# Reshaping a minibinder's interface with threonylcarbamoyl-AMP synthase

The target was threonylcarbamoyl-AMP synthase from Gammaproteobacteria, an enzyme that makes an intermediate for tRNA modification. The site combined its N-terminal segment with a short helix and neighbouring loops near the other end of the chain.

Target sequence: MHSRWRASQLATSLCAGGVVACPAEGVWGLSCDPFDEGAVLDLLAMKQREVSKGLILVGASSDVFADVLSDLSSEQREAMLGSWPGPNTWLVPHRGCFPSWVTGDSDEVAIRVTSSPALAALCSAFGGPLVSTSANPAGLPPPHSIWELRRYFGTALPAFPGAIDPTGKPSTIRRVEDGSVIRG

Starting minibinder, 67 residues: EPMDYEDLIDEVKGYLEDLFNNPDIKNYSSLPVSGKDIEKITKLISAEGGISEDEVRAVIYEVLSSN

Modelled complex:
Amino acid sequence: MHSRWRASQLATSLCAGGVVACPAEGVWGLSCDPFDEGAVLDLLAMKQREVSKGLILVGASSDVFADVLSDLSSEQREAMLGSWPGPNTWLVPHRGCFPSWVTGDSDEVAIRVTSSPALAALCSAFGGPLVSTSANPAGLPPPHSIWELRRYFGTALPAFPGAIDPTGKPSTIRRVEDGSVIRG
Amino acid sequence: EPMDYEDLIDEVKGYLEDLFNNPDIKNYSSLPVSGKDIEKITKLISAEGGISEDEVRAVIYEVLSSN
């Protein structure tokens, strides 16, 4: 179930440089426009996270990542595309396609095509990839509901009402270059 | 931009999914929703959407009576 009204309302907030919350794979996530430096810095401040560590990007389809996928071998693309939509995040060379406030100190960017219906609807309404990270400040557990999320970040944080997929798992992180598993 | 009726149905379903921690509710009429839960969701959607509580409540009951 995906409110078109809510997806549109949240997409408007994203376009204006806002941070929004949405159910993601295995956790509630915070999202913002990856190309809006102010939005990314606001999100990092909410998380108490260093910009150097980089952030994950999510999309509703692989088309939003075409620039970084085009330089991969067909075998690499097939492995990635075969894992998506799903809880599989891939580290790929970014080649300058994404700003440093997203990639941090890395030559790679973390990307995923989400299987969360709410997050996919949000990405589609926004029209591009979104930052997605767990919706908790450093040292605190991820929230289980919109009410717990609002307890962390206040009632003004826009959020997509819904539940985390109980069959979803935290994303696996893999490196495309050598296939190694960074996080299982 | 105001919610239409279909938007309101979807908002109600989103809050019910959150309340029951179930993103794939198959049968809304079997949900054990308390009167307190209905009032909580009513007030939230009314405030967020600018829709009267009576109208929101009526749609909640309609969703809870469906399928």
């Amino acid at each position: 179930m995906h409110s078109r009204w809510r997806a549109s309302q949240l997409a408007t907030s994203l376009c204006a440089g806002g941070v929004v919350a949405c159910p993601a794979e295995g956790v509630w996530g915070l999202s913002c426009d990856p190309f809006d430096e102010g939005a990314v810095l606001d999100l990092l401040a909410m998380k108490q996270r260093e910009v150097s560590k980089g952030l994950i990007l999510v999309g509703a389809s692989s088309d939003v990542f075409a620039d970084v996928l085009s330089d991969l071998s067909s075998e690499q693309r097939e492995a990635m595309l075969g894992s998506w939509p799903g809880p599989n995040t891939w580290l790929v060379p970014h080649r300058g396609c994404f700003p440093s406030w997203v990639t941090g100190d890395s030559d790679e960017v973390a990307i995923r095509v989400t299987s969360s219906p709410a997050l996919a609807a949000l990405c589609s309404a926004f029209g591009g990839p979104l930052v997605s990270t767990s919706a908790n400040p450093a040292g605190l557990p991820p929230p289980h509901s919109i009410w717990e999320l609002r307890r962390y970040f206040g009632t003004a944080l826009p959020a997509f009402p819904g539940a985390i997929d109980p069959t979803g798992k935290p994303s696996t992180i893999r490196r495309v270059e050598d296939g190694s598993v960074i996080r299982g | 931009e105001p919610m239409d009726y279909e938007d309101l149905i979807d908002e109600v379903k989103g809050y019910l999914e959150d309340l029951f921690n179930n993103p794939d509710i198959k049968n809304y009429s079997s949900l054990p929703v308390s009167g307190k839960d209905i009032e909580k969701i009513t007030k939230l959607i009314s405030a967020e959407g600018g829709i009267s509580e009576d109208e929101v409540r009526a749609v909640i009951y309609e969703v809870l009576s469906s399928n």

All structures and outcomes here were computed, so statements about binding describe predicted interface quality, untested by experiment.

At the start, the binder's first helix ran from target residues M1 to R6 past P161 and G162 to I146. Its second helix met target W147 and R150. Each trial made one or more swaps in the binder and was compared with the baseline, the best design up to that point.

## The first helix and its neighbours

Trial 1 made the swap D18S, and computed binding went up. In the first helix, the aspartate had rested against target S145, I146 and G162 and hydrogen-bonded to the I146 backbone. Serine bonded to the backbone of target G162 instead, and binder N21 gained a hydrogen bond to the backbone of target H144. Some contacts elsewhere disappeared, including the salt bridge from binder E48 to target R150. A small, neutral hydroxyl probably suited this backbone-lined spot better than a carboxylate, which is costly to remove from water. D18S was carried forward.

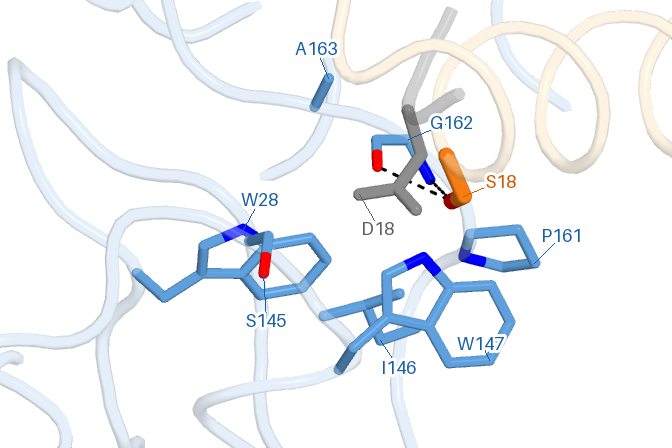
D18S beside target S145, I146 and G162, with the old side chain in gray, the new one in orange and target residues in blue. Dashes in these pictures mark polar contacts in a single prediction; only those that persist from model to model count as bonds in the text.

Trial 2 tested D7N, and the modelled interface deteriorated sharply. This first-helix aspartate had lain against target W5 and formed a salt bridge with target R4. Asparagine kept the tryptophan contact and hydrogen-bonded to the backbones of both residues, but the salt bridge was gone, as was the bond from binder N21 to target H144. Since the two side chains are similar in size, the negative charge may have mattered beside this arginine-rich segment. The baseline kept D7.

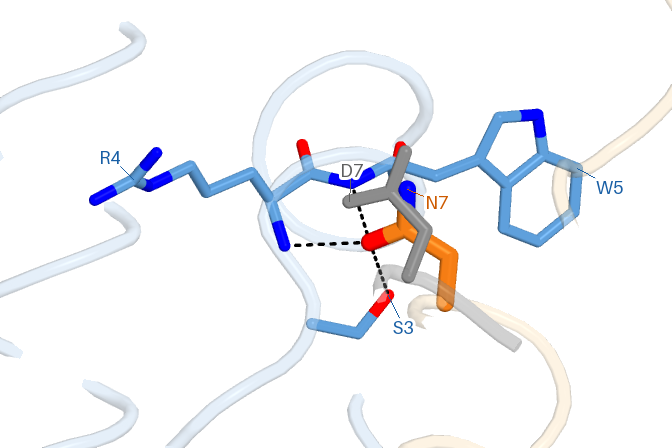
D7N next to target S3, R4 and W5.

Trial 3 combined N21K+V33I+K40I and gave a better predicted binder. In the loop after the first helix, N21 had bonded to the backbone of target H144, whereas lysine lay against that histidine and formed a salt bridge with target E148. In the second helix, isoleucine replaced lysine against target W147, while loop position 33 had no lasting target contact in either form. Binder Y15 also gained contacts with target I146 and W147, and binder S18 added a hydrogen bond to the I146 backbone. Both the new charge pair and a more hydrophobic partner for the tryptophan could have helped, but their effects were not separated. All three swaps entered the baseline.

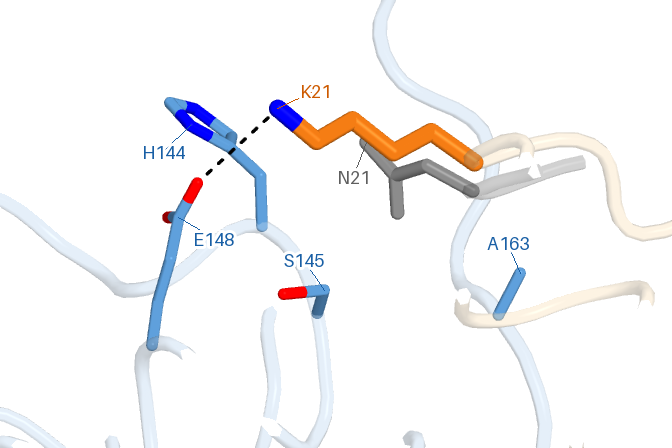
N21K near target H144, S145 and E148.

## Along the helical face

With D7E+I40S+E48K in trial 4, computed binding fell steeply. In the baseline, binder D7 had bonded to the backbone of target W5, binder I40 had touched target W147, and binder E48 had paired with target R6 and R150. The variant could not be placed reliably on the target, so its contacts were unknown. A lysine facing two arginines was a plausible source of repulsion, though the other swaps may have contributed. None was kept.

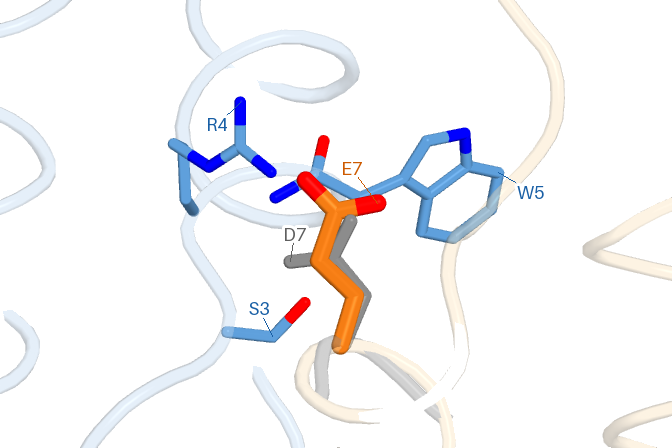
D7E near target S3, R4 and W5, with the variant laid onto the earlier design's pose.

Trial 5 introduced D10E+G14A+E17I, a variant expected to be a much weaker binder. All three positions lay in the first helix: D10 had contacted target M1, H2 and S3, G14 had shared a backbone-to-backbone hydrogen bond with target G162, and E17 had rested on that same target glycine. No dependable binding arrangement emerged. Glycine lets two backbones approach closely, so even a methyl group might have crowded this spot, but alanine was not tested alone. The baseline stood.

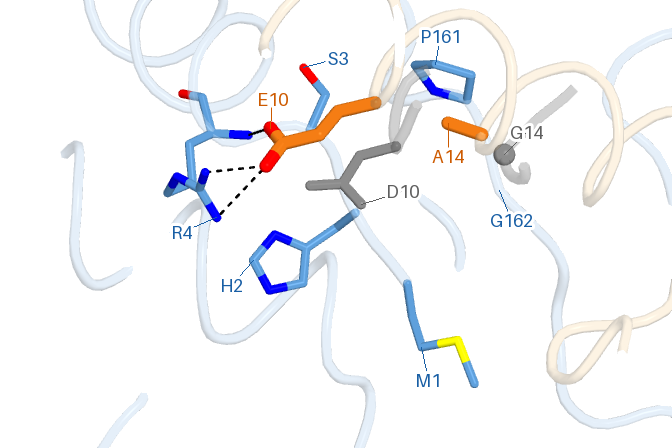
D10E and G14A with target M1, H2, S3, P161 and G162.

Trial 6, E17I+S18E+L19A, produced a far poorer predicted binder. At the end of the first helix, E17 had contacted target G162, S18 had bonded to the backbones of target I146 and G162, and L19 had only grazed target W147. The variant's position was too uncertain to assign new contacts. Returning an acid to position 18 may have hurt, although E17I and L19A could not be cleared. The swaps were dropped.

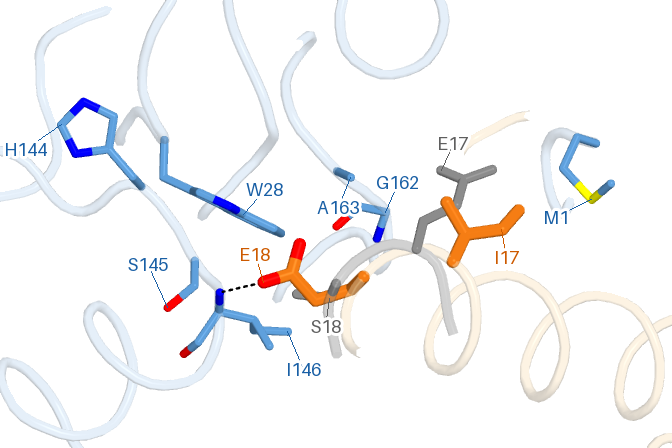
S18E and E17I near target S145, I146 and G162.

## The rim of the interface

Trial 7 made the swap Y28F, and computed binding stayed about level. The loop tyrosine had no persistent target contact, and phenylalanine merely brushed target M1, which also exchanged a contact with binder D10 for one with binder E17. The hydroxyl apparently mattered little, and the baseline retained Y28.

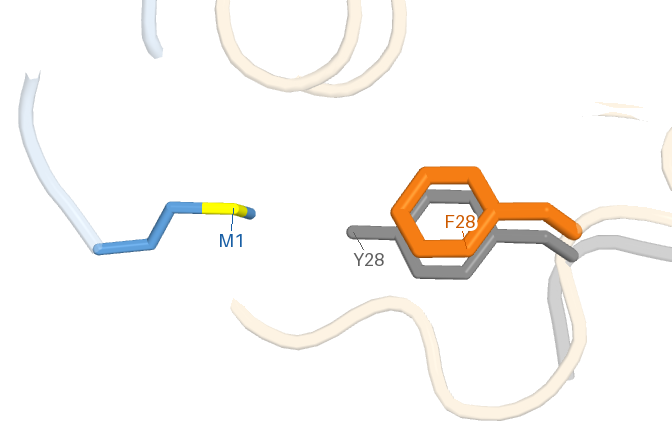
Y28F beside target M1.

After D24K in trial 8, the modelled interface was essentially unchanged in quality. The loop aspartate had made no regular contact, and lysine just reached target D165 without forming a salt bridge. Binder P23 gained contact with target D165, and binder I41 with target W147. Opposite charges at a water-exposed edge often contribute little, which may have been the case here. The swap was not adopted.

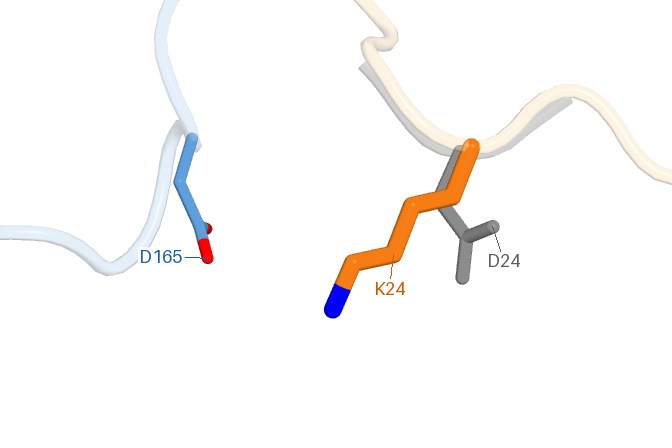
D24K near target D165.

Trial 9 tested E17R, which was expected to bind about as well as the baseline. Arginine preserved the glutamate's contact with target G162 and added a hydrogen bond to the backbone of target M1. Meanwhile, target W147 gained binder L19 as a partner and lost binder I40. Tolerance of a charge reversal suggested that position 17 did not depend on being acidic. E17 stayed.

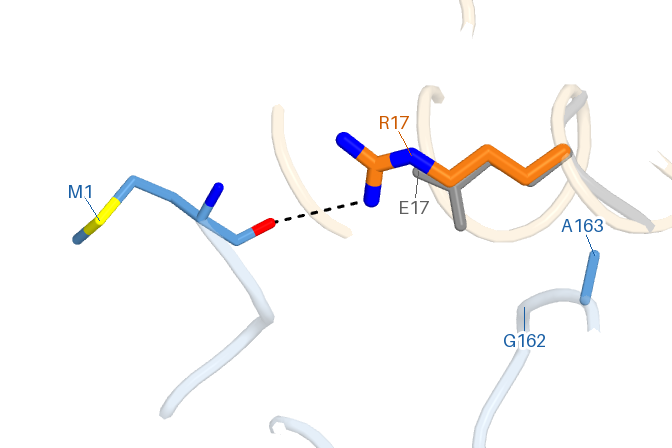
E17R with target M1, G162 and A163.

In trial 10, E17Q+K21G+S52P sent computed binding down. Glutamine still touched target G162, and loop position 52 had no sustained contact before or after. Glycine at 21 gave up the lysine's contact with target H144 and its salt bridge to target E148, only skimming target A163 and I164. Binder Y15 also lost target I146 and W147. Removing the lysine was the likeliest cause, though the combination left this unproven. The baseline was retained.

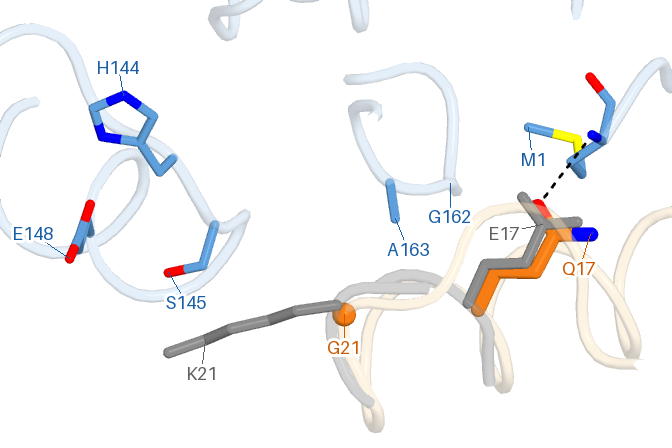
K21G and E17Q near target H144, E148 and G162.

## Facing target G162 and I146

Trial 11 made the single swap G14Y, and the modelled interface deteriorated severely. Glycine had held the first helix against target G162 through a backbone hydrogen bond, and with tyrosine no trustworthy placement was found. The ring probably had no room at such close quarters. The swap was discarded.

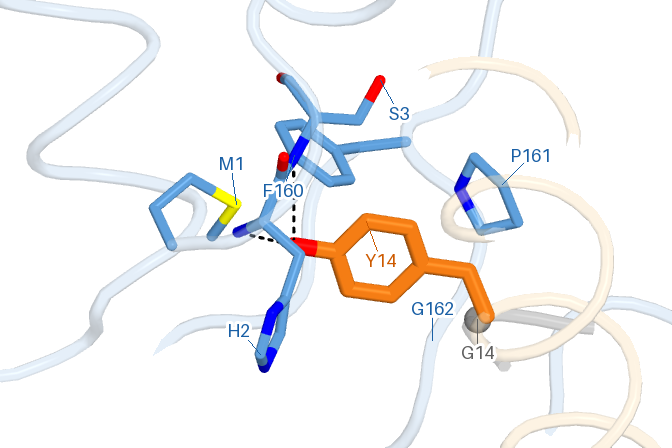
G14Y among target H2, S3, F160, P161 and G162.

Trial 12 tried G14M and yielded a much poorer predicted binder. Methionine kept the backbone bond to target G162 and added contacts with target H2, S3, F160 and P161. However, binder D10, E11 and Y15 lost their contacts with target H2, S3 and I146, respectively. The larger side chain seemed to make its contacts at its neighbours' expense, a reason to judge a swap across the whole interface. G14 remained.

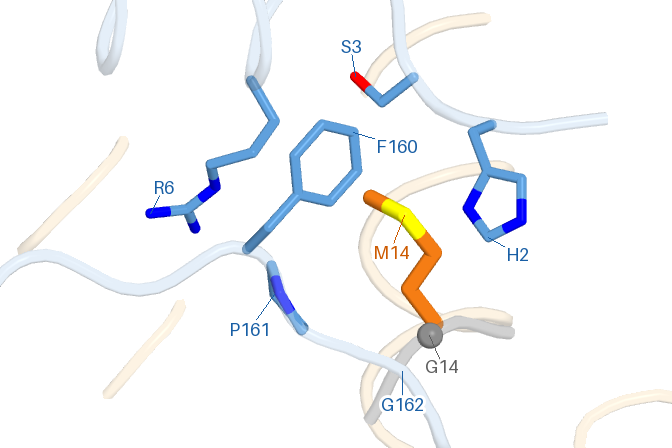
G14M with target H2, S3, F160, P161 and G162.

With S18E alone in trial 13, computed binding went far down. Glutamate touched target I146 and G162 and reached target R150 for a salt bridge, but lacked serine's hydrogen bonds to the target backbone. Binder Y15 lost target I146 and W147, and binder K21 lost target H144. Together with trial 1, this suggested that a small hydroxyl fitted here better than either acid, even one that found a positive partner. The baseline kept S18.

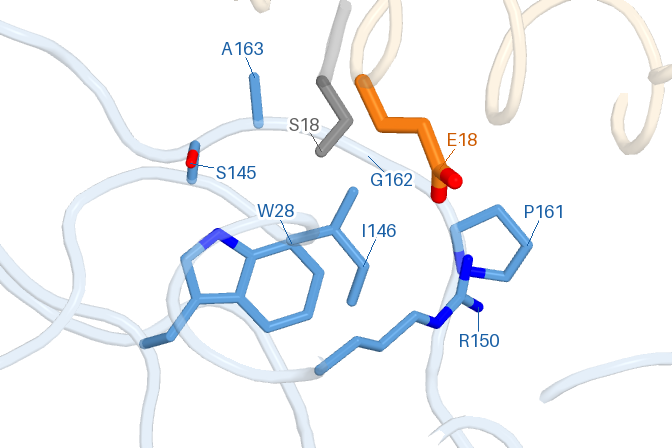
S18E near target I146, R150 and G162.

## Across the three helices

Trial 14 introduced S65K, and the design was expected to be a stronger binder. Neither residue at this third-helix position made a lasting target contact, so the contacts did not explain the gain. S65K joined the baseline.

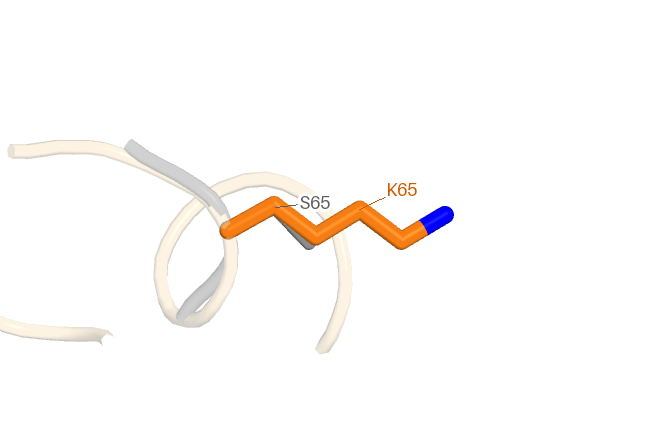
S65K, with no target residue close enough to be drawn.

Trial 15 combined D10W+G14T+Y15N, and the modelled interface deteriorated greatly. Tryptophan at 10 kept target M1 and S3 but lost H2. Threonine at 14 touched target P161 without glycine's bond to target G162, and asparagine at 15 kept P161 but lost the tyrosine's contacts with target I146 and W147. The hydrogen bonds from binder D7 to target W5 and from binder S18 to target I146 also vanished. The first helix appeared to sit less snugly, though no single swap could be blamed. All were dropped.

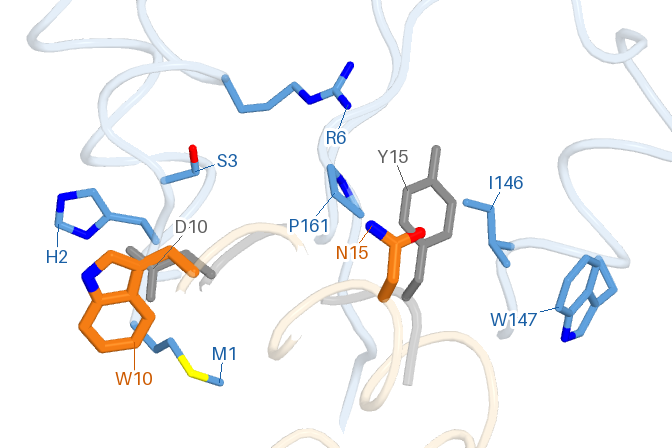
D10W and Y15N with target M1, H2, S3, I146, W147 and P161.

Trial 16, P2S+L44K+I60V, gave a far poorer predicted binder. Near the binder's N-terminus, P2 had lightly touched target W5. L44 in the second helix had leaned on target W147, and I60 in the third had no consistent target contact. The variant's placement was unreliable. Putting a charge into a hydrophobic contact could have been responsible, as could a disturbance of the binder's own fold. The baseline was unchanged.

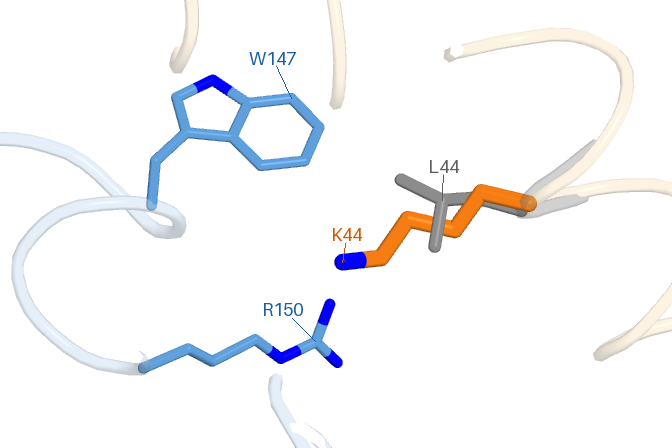
L44K near target W147 and R150, with the variant laid onto the earlier design's pose.

Trial 17 tested D10P, and computed binding dropped sharply. Like aspartate, proline touched target M1, H2 and S3, but the adjacent binder E11 no longer nestled against target S3 and W5. Proline lacks the backbone NH that a helix uses for hydrogen bonding, so it probably distorted the first helix. The swap was not kept.

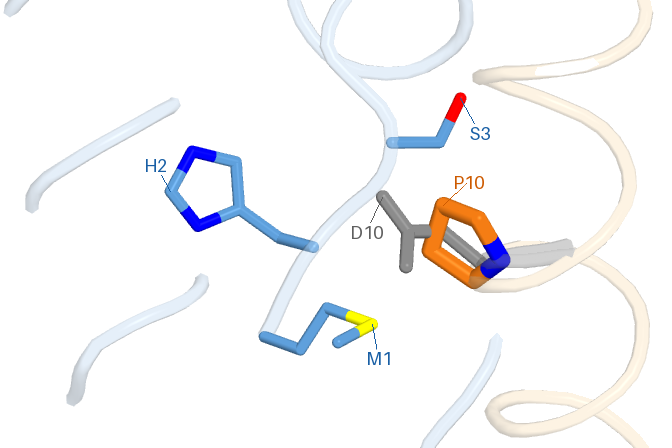
D10P beside target M1, H2 and S3.

## The interface as a whole

The best design came from trial 14 and carried D18S+N21K+V33I+K40I+S65K. It was a far better predicted binder than the starting design, and its interface was modelled with confidence.

Final sequence: EPMDYEDLIDEVKGYLESLFKNPDIKNYSSLPISGKDIEIITKLISAEGGISEDEVRAVIYEVLKSN

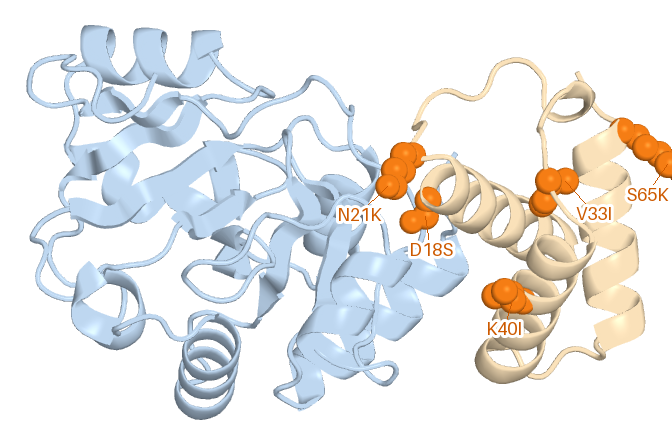
The final complex, with the target in pale blue, the binder in pale orange and side chains that differ from the start as orange spheres.

For this target, the predictions favored an unbroken first helix lying close to target G162, with glycine at binder position 14 and a small, neutral serine at 18 bonding to the target backbone. Around that centre, the best design placed aromatic Y15 against target I146, W147 and P161, and hydrophobic L44 against W147. Its charges complemented the site: binder D4, D7 and E11 lay along target R4 to R6, binder E48 paired with target R6 and R150, and binder K21 with target E148. Support for positions 15, 21, 44 and 48 came only from contacts and combined swaps, and for 4 and 11 from contacts alone.

The predictions disfavored bulk at binder position 14, an acid at 18, a neutral amide at 7 and proline at 10. They tolerated the single swaps at rim positions 17, 24 and 28, but did not reward extra contacts that came at the cost of the close fit along the first helix.